A phenylalanine on a strand of the target, a DUF4822 domain-containing protein from Bacteroidota, lay beneath the last helix of a 63-residue minibinder. All structures and binding effects described here were predicted by computer, and none was measured.

Target sequence: MKNFKKLGTVLLLTISSIVFFSCSKDDKDTPEKSMTPSEILASTFWETTDAKDSKGAHVNLKDANVSNFVGFAYFKADGTFTMYNLDDSPKMHGDWSVPADGKTRTIVAKNDKGEVLFTRVVDITVLTKQEFTYRIYPNADDKTVYFDIIHTPTAHAEPKK

Starting binder: DPDVTDEELRTLRENPELREMMADQMEKNGFSEETLRKLRNPAGMPDETLRKLMRWFKQRVTF

The two are predicted to dock like this:
Amino acid sequence: MKNFKKLGTVLLLTISSIVFFSCSKDDKDTPEKSMTPSEILASTFWETTDAKDSKGAHVNLKDANVSNFVGFAYFKADGTFTMYNLDDSPKMHGDWSVPADGKTRTIVAKNDKGEVLFTRVVDITVLTKQEFTYRIYPNADDKTVYFDIIHTPTAHAEPKK
Amino acid sequence: DPDVTDEELRTLRENPELREMMADQMEKNGFSEETLRKLRNPAGMPDETLRKLMRWFKQRVTF
């Protein structure tokens, strides 16, 4: 008497386990294309959910050093962005980019006439589908004091205007 | 990146919307009324002073 169903069940569980643990190693010749840093940032909506100081301690999001960076951000595949405060009021809009190395994010802030107001570059420390974190320096001449602004995916629909 | 370009400095002198954004942040951070007035009418402000203020502002105003 053959126990084919028992063997199939074991093989299925083993295959699932192997696939889960073996996904961590990449092959340079694989035909699959990984997401670029830009595609990752555009893949979801972002909410500021935490901040940490240079010692790794949690910082309250209302702290004056980080509160200006709190909100919702929407980075669109057409190269535009919008940002909102947590109360859905408008915060900023313009153009964005992330180079292929994923080390920085640039924004070009614009007014409602489309005129450029300023350009801001931040250092990215984490960019995954589950976390976007950049580092800010209250004094740009002292890189030993910094805050990491931590963002996670949100289902919060972009506020309508 | 905190550096202020020549183009950004020209925008700061020519665009009152940018100056008002800066003035609002400066007011929230306790800058004097004299400094706010000078920023809003910046013809007499040295370039070096405006670059320092713009650099300070850019560190505080983005998501």

That residue was target Phe118, covered by binder Met54, Phe57 and Val61. Each candidate mutated the parent, the best binder up to that point.

## Candidate 1

Following substitution of aspartate for Glu8, valine for Gln25 and arginine for Lys58, predicted binding was greatly reduced. Glu8 in helix 1 and Lys58 in helix 4 had both hydrogen-bonded to the backbone of target Thr119, and neither replacement did. Valine, with no polar group, also gave up helix 2's bond to target Asn68.

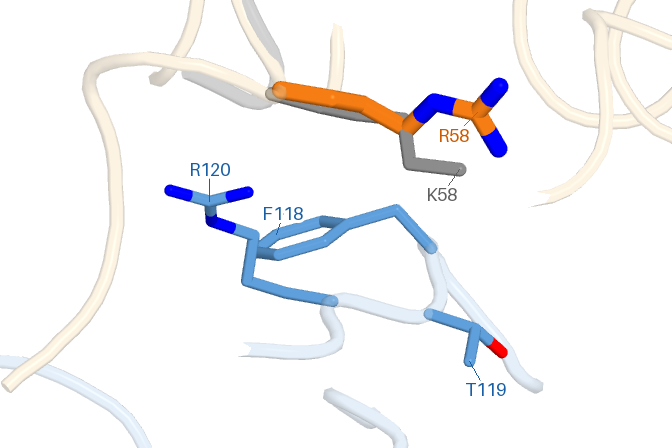
Arginine in place of Lys58 near target Phe118, Thr119 and Arg120, with the old side chain gray, the new orange and the target blue. Each close-up shows one of several predicted models, with close polar atoms joined by dashes; the text follows the consensus of the predictions, so the two can differ.

## Candidate 2

With histidine in place of Glu17, methionine in place of Gln59 and tryptophan in place of Thr62, the modelled interface became much weaker. Histidine lost the hydrogen bond to target Asn111. In the binder's tail, tryptophan left target Arg120 for Lys91, and Val61 slipped off target Phe118. Methionine's added contact with target Tyr137 evidently did not compensate.

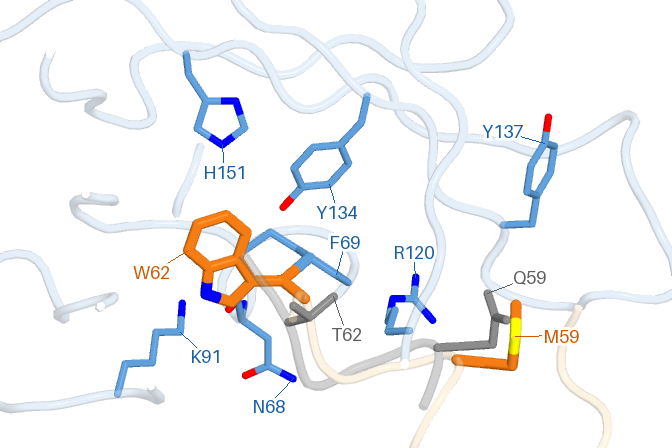
Tryptophan at 62 and methionine at 59, with target Lys91, Arg120 and Tyr137.

## Candidate 3

Given asparagine in place of Arg60, aspartate in place of Thr62 and isoleucine in place of Phe63, the binder was predicted to bind better, and became the parent. Threonine had merely rested against target Arg120, whereas aspartate formed salt bridges with target Arg105 and Arg120. Isoleucine kept much of phenylalanine's packing, while position 60 lost its backbone bond to target Asn68. Charge pairing was a likely benefit, though not tested alone.

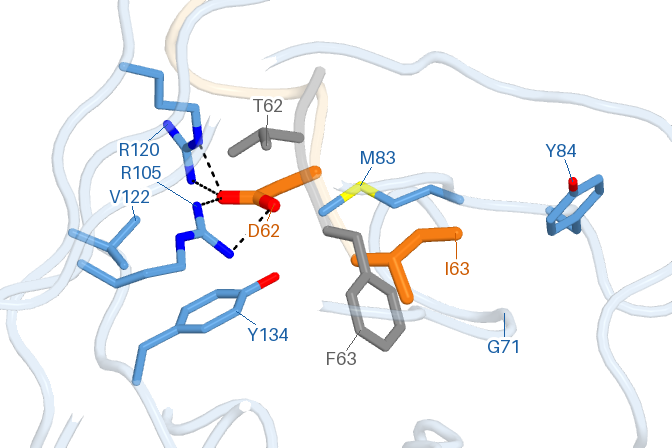
Isoleucine at 63 and aspartate at 62, with target Met83, Arg105 and Arg120.

## Candidate 4

For predicted binding, glycine in place of Glu8, glutamate in place of Asn15, valine in place of Arg55 and asparagine in place of Gln59 made the binder far inferior to the parent. Glycine had no side chain to reach target Phe118 or Thr119. Glu15 took over binder Glu17's bond to target Asn111, but put negative charge beside target Glu115, asparagine's former partner.

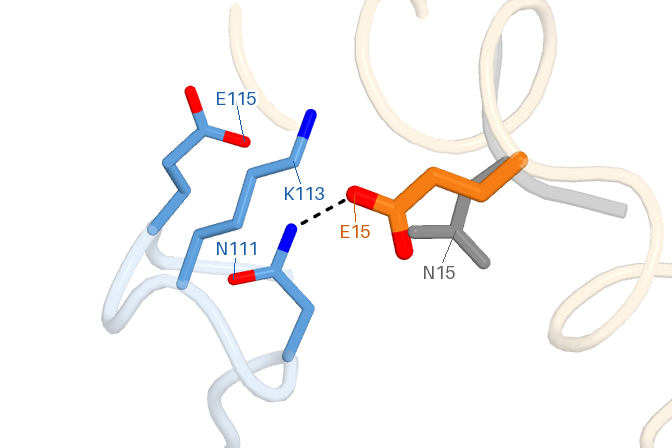
Glutamate in place of Asn15 near target Asn111 and Glu115, with the old binder laid onto the new pose.

## Candidate 5

After asparagine replaced Glu8, glycine replaced Leu18, glutamate replaced Asp62 and leucine replaced Ile63, predicted binding fell sharply. The complex could not be modelled reliably, so new contacts offered no explanation. Leu18 had covered target Leu117 and Phe118, and glycine may have both removed that cover and loosened helix 2.

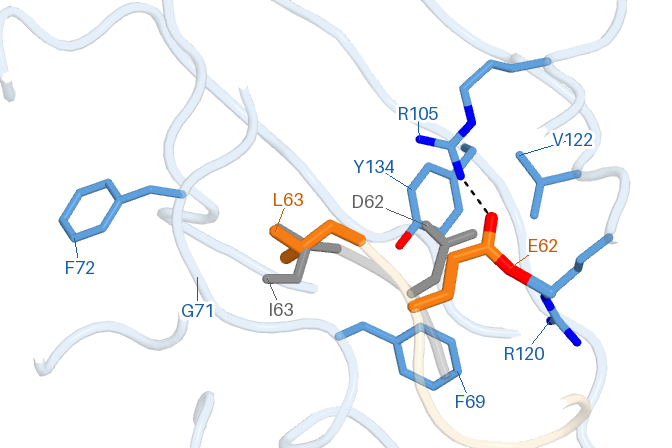
Leucine at 63 and glutamate at 62, with target Phe72, Arg105 and Arg120.

## Candidate 6

With serine in place of Asp1 and isoleucine in place of Val61, the computed interface grew stronger, and both mutations were carried forward. Isoleucine retained valine's contacts with target Met92, Phe118 and Arg120 and also reached Lys91. Serine only grazed target Val121, so fuller hydrophobic packing at 61 seemed the likelier explanation.

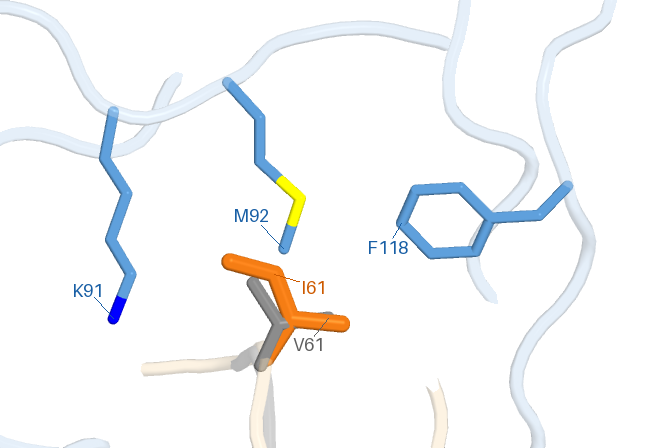
Isoleucine in place of Val61, with target Lys91, Met92 and Phe118.

## Candidate 7

Carrying leucine in place of Phe57, serine in place of Asn60, alanine in place of Ile61 and leucine in place of Asp62, the binder was expected to bind far worse. Leu62 packed against target Ile107 and Val122 but could not form salt bridges. Alanine lost target Lys91 and the backbone bond to Arg120, while Leu57 still touched target Phe118.

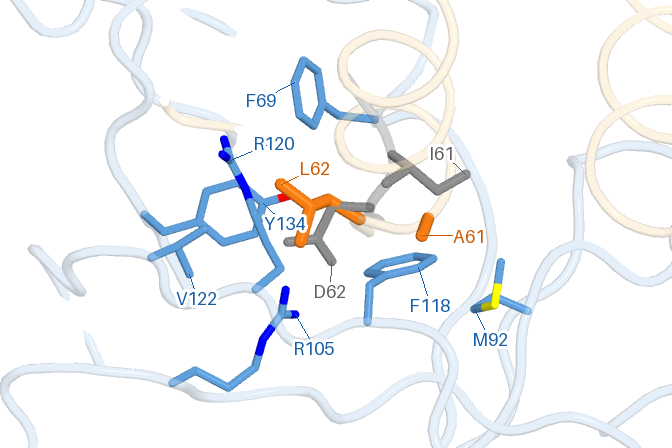
Leucine at 62 and alanine at 61, with target Met92, Arg105 and Arg120.

## Candidate 8

As modelled, phenylalanine in place of both Met54 and Ile61, threonine in place of Asp62 and proline in place of Ile63 left the binder far behind the parent. Threonine offered target Arg105 only a neutral hydrogen bond. Phe61, though larger, lost target Phe118, and proline withdrew from the target stretch Val70 to Ala73.

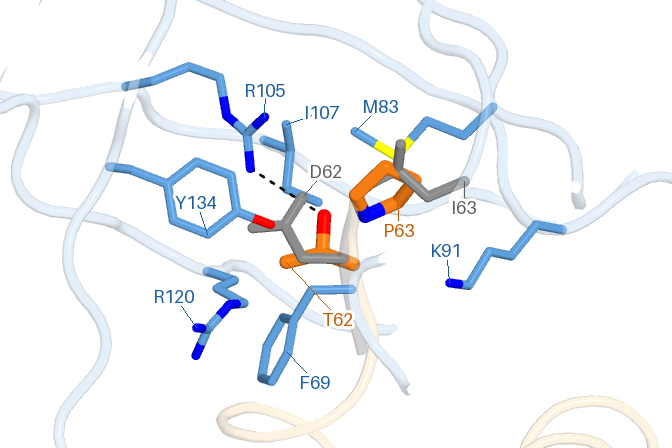
Proline at 63 and threonine at 62, with target Met83, Arg105 and Arg120.

## Candidate 9

Following substitution of proline for Glu8, tyrosine for Asn29, glutamate for Arg55 and valine for Ile61, predicted binding dropped steeply. Proline, which tends to disrupt helices, made no lasting contact, and binder Lys58 also let go of target Thr119. Valine lost target Lys91 and Arg120, although tyrosine preserved the bond to target Asn68.

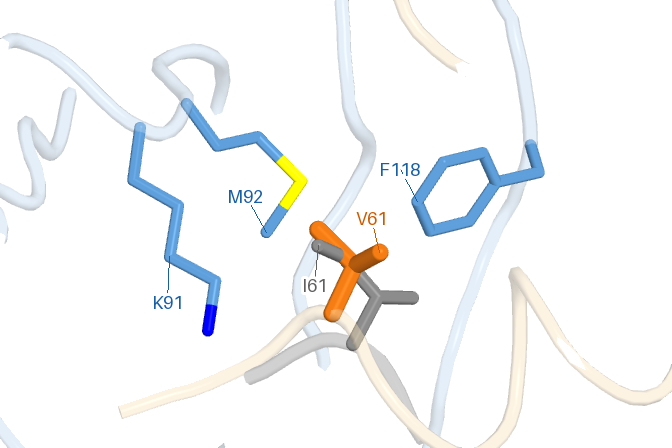
Valine in place of Ile61, with target Lys91, Met92 and Phe118.

## Candidate 10

With tyrosine in place of Glu8, serine in place of Asn15, glutamate in place of Arg55 and glycine in place of Gln59, the modelled interface weakened greatly. Tyrosine spread across target Val116 to Phe118 and bonded to Thr119, but binder Glu17 lost target Asn111. Glycine may have destabilized helix 4; the contacts alone did not explain so large a drop.

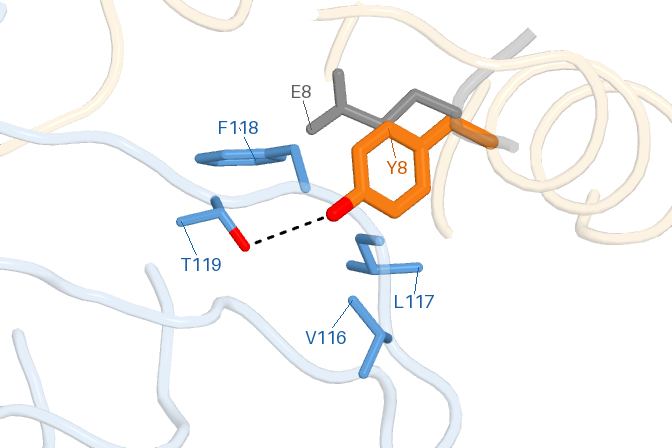
Tyrosine in place of Glu8, with target Val116 through Thr119.

## Candidate 11

Given aspartate in place of Glu17, valine in place of Ala23, phenylalanine in place of Gln25 and alanine in place of Ile63, the binder was predicted to bind better, and became the parent. Aspartate kept the bond to target Asn111, phenylalanine traded a hydrogen bond for packing on target Asn68, and valine stayed off the interface. Alanine covered less surface but retained backbone bonds to target Tyr134 and His151. Binder Lys58 gained target Phe118 and binder Gln59 bonded to target Arg120, suggesting a better-seated helix 4.

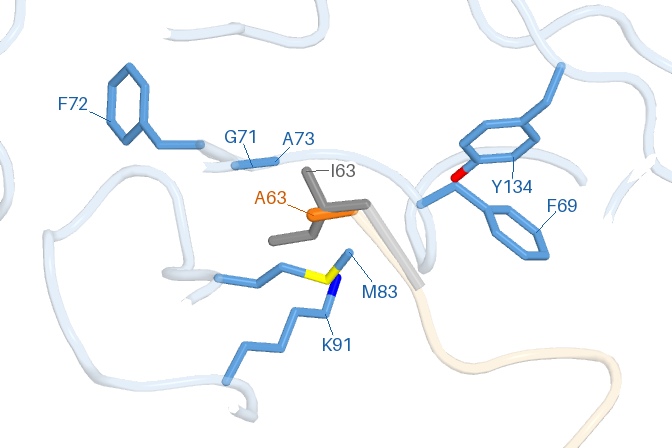
Alanine in place of Ile63, with target Gly71, Met83 and Tyr134.

## Candidate 12

For predicted binding, aspartate in place of Glu8, leucine in place of Phe25 and isoleucine in place of Ala63 put the binder about level with the parent, which was retained. The shorter aspartate lost target Thr119, while leucine still packed on target Asn68. Isoleucine regained target Phe72, Tyr84 and Lys91, possibly offsetting that loss.

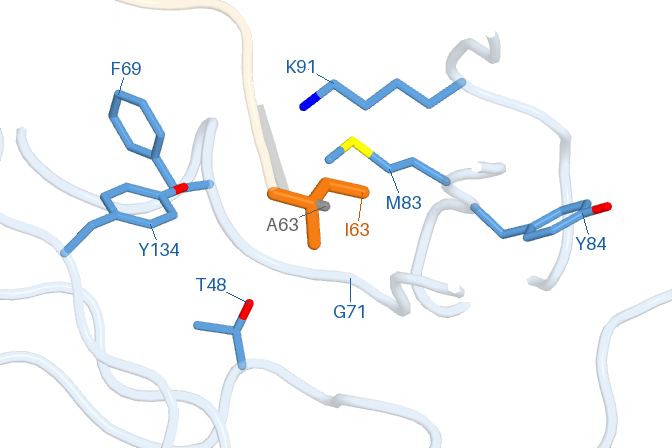
Isoleucine in place of Ala63, with target Met83, Tyr84 and Lys91.

## Candidate 13

After tyrosine replaced both Glu8 and Phe25 and isoleucine replaced Leu18, predicted binding was greatly reduced. Tyr8 bonded to the backbone of target Val116 and Leu117 instead of Thr119, and Tyr25 moved from target Asn68 to Lys91. Ile18 stayed on target Leu117, but binder Asp17 lost target Asn111, suggesting that the helices had shifted.

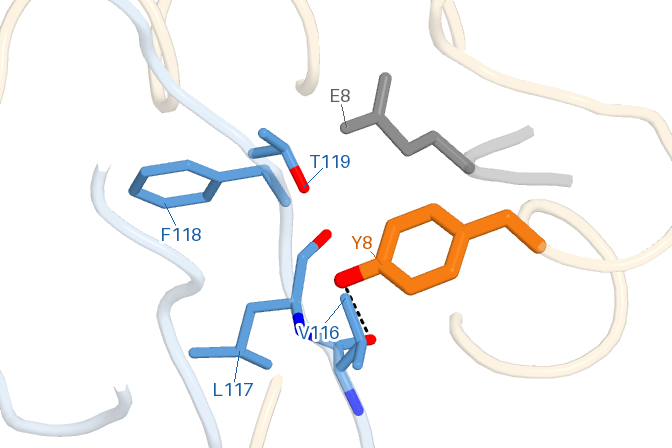
Tyrosine in place of Glu8, with target Val116, Leu117 and Thr119.

## Candidate 14

With aspartate in place of both Glu8 and Asn15 and phenylalanine in place of Leu18, the computed interface became weaker. Phenylalanine added contact with target Phe118, but Asp8 lost target Thr119. Asp15 took over target Asn111 from binder Asp17 and, like glutamate earlier, set a like charge beside target Glu115.

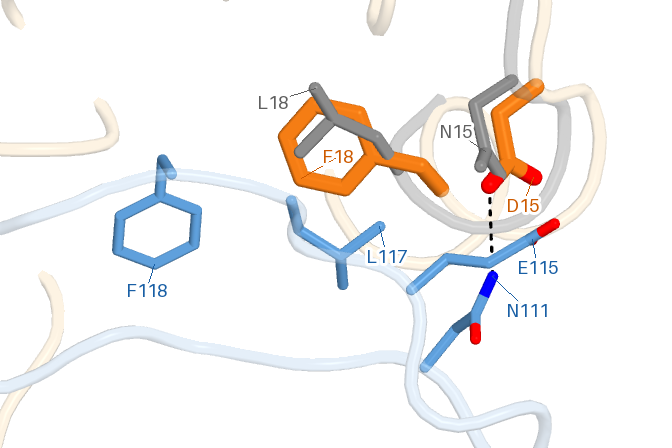
Aspartate at 15 and phenylalanine at 18, with target Asn111, Glu115 and Phe118.

## Candidate 15

Carrying tyrosine in place of Lys58 and tryptophan in place of Asp62, the binder was expected to bind far worse. Tryptophan packed broadly, including on target Ile107, Val121 and Val122, but sacrificed the salt bridges. Neither Tyr58 nor binder Glu8 bonded to target Thr119. Aromatic bulk seemed a poor exchange for these polar interactions.

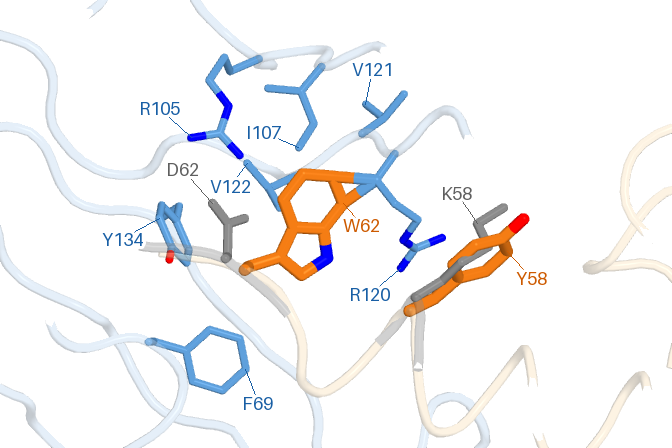
Tryptophan at 62 and tyrosine at 58, with target Arg105, Arg120 and Val122.

## Candidate 16

As modelled, phenylalanine in place of both Leu18 and Met54 and leucine in place of Phe57 made the binder inferior to the parent. Both new rings touched target Phe118, but Leu57 scarcely reached it. As with the earlier Phe18, binder Asp17 lost target Asn111, so that ring may have nudged helix 2 aside.

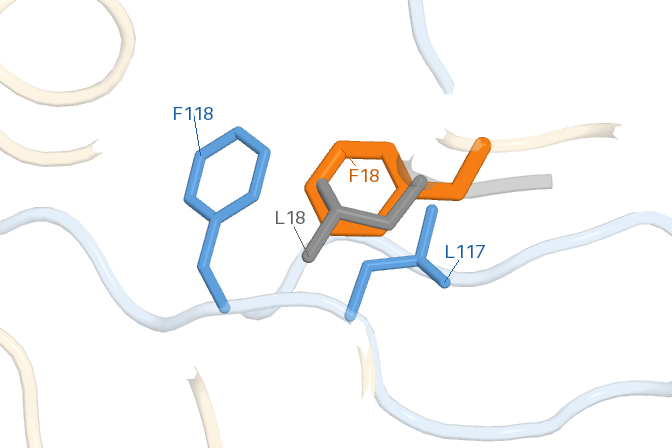
Phenylalanine in place of Leu18, with target Leu117 and Phe118.

## Candidate 17

Following substitution of lysine for Glu7, aspartate for Glu8 and isoleucine for Ala63, predicted binding was essentially unaltered, and the parent stayed. Position 7 remained off the interface. Aspartate again lost target Thr119 while isoleucine broadened the tail's packing, and binder Arg55 gained a salt bridge to target Asp141. The Glu8 bond thus appeared dispensable in this setting.

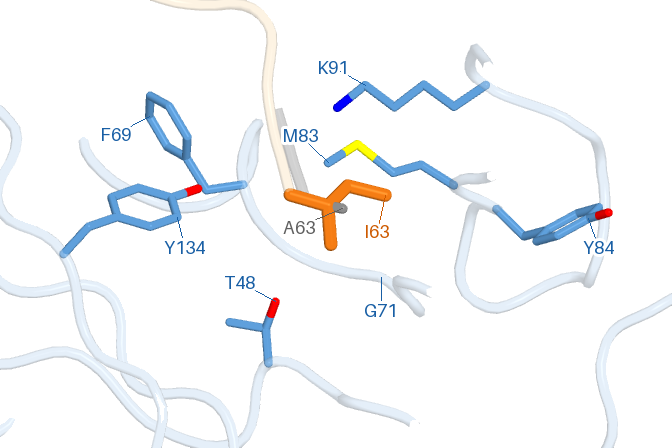
Isoleucine in place of Ala63, with target Gly71, Met83 and Tyr84.

## Candidate 18

With glutamine in place of Phe25, valine in place of Met54, aspartate in place of Gln59 and methionine in place of Asn60, the modelled interface became much weaker. Glutamine left target Asn68 and the shorter valine left target Phe118, while binder Glu8 lost target Phe118 and Thr119. Contacts at 59 and 60 hardly changed.

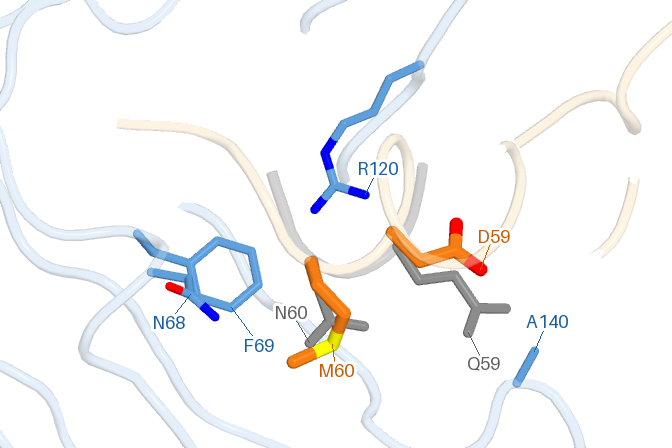
Aspartate at 59 and methionine at 60, with target Asn68, Phe69 and Arg120.

## Candidate 19

Given tyrosine in place of Leu18, phenylalanine in place of Met21, aspartate in place of Lys58 and histidine in place of Asn60, the binder was predicted to bind far worse. The rings at 18 and 21 each spanned target Leu117 and Phe118, histidine met target Asn68, and aspartate paired with target Arg120. However, positions 8 and 58 both lost target Phe118 and Thr119, perhaps through crowding.

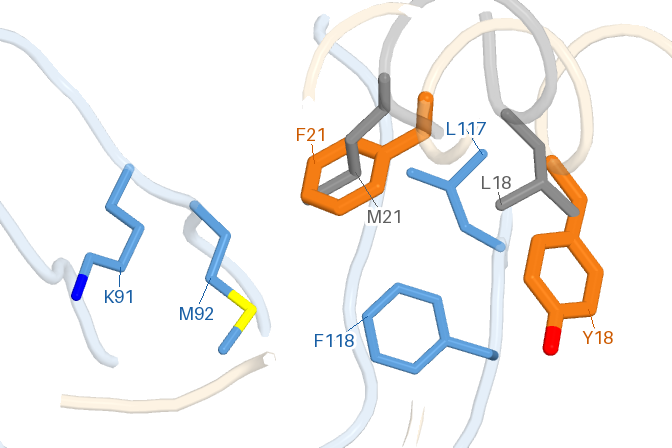
Phenylalanine at 21 and tyrosine at 18, with target Met92, Leu117 and Phe118.

## What the target wanted

Candidate 11 was the best overall, with a confidently modelled interface and far better predicted binding than the start. It carried Ser1, Asp17, Val23, Phe25, Asn60, Ile61, Asp62 and Ala63.

Final binder: SPDVTDEELRTLRENPDLREMMVDFMEKNGFSEETLRKLRNPAGMPDETLRKLMRWFKQNIDA

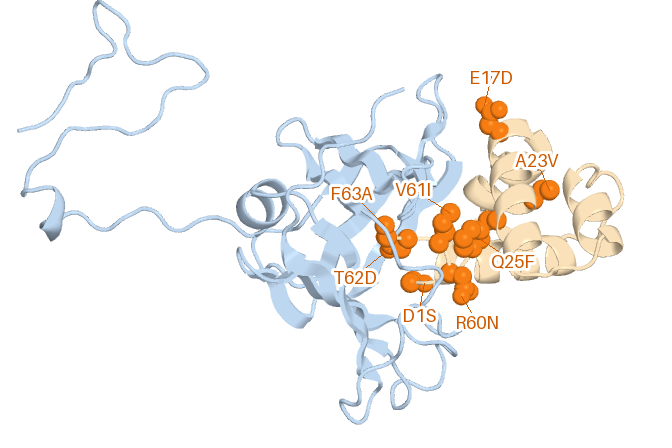
The final complex, target pale blue and binder pale orange, with side chains differing from the start as orange spheres.

Because mutations came in groups, individual preferences remained inferences. The predictions favored hydrophobic cover over target Met92, Leu117 and Phe118, supplied by binder Leu18, Met21, Met54, Phe57 and Ile61. They favored aspartate at binder position 62, paired with target Arg105 and Arg120, and long polar side chains, Lys58 and Glu8, reaching the backbone of target Thr119. Binder Asp17 suited target Asn111, and phenylalanine or leucine at 25 suited target Asn68. Alanine or isoleucine served at 63, where the backbone bonded to target Tyr134 and His151.

The predictions disfavored candidates that replaced Asp62 or Lys58, put an acid at 15 beside target Glu115, placed aromatic rings at 8 or 18, or introduced glycine or proline into the helices, even when they gained contacts elsewhere.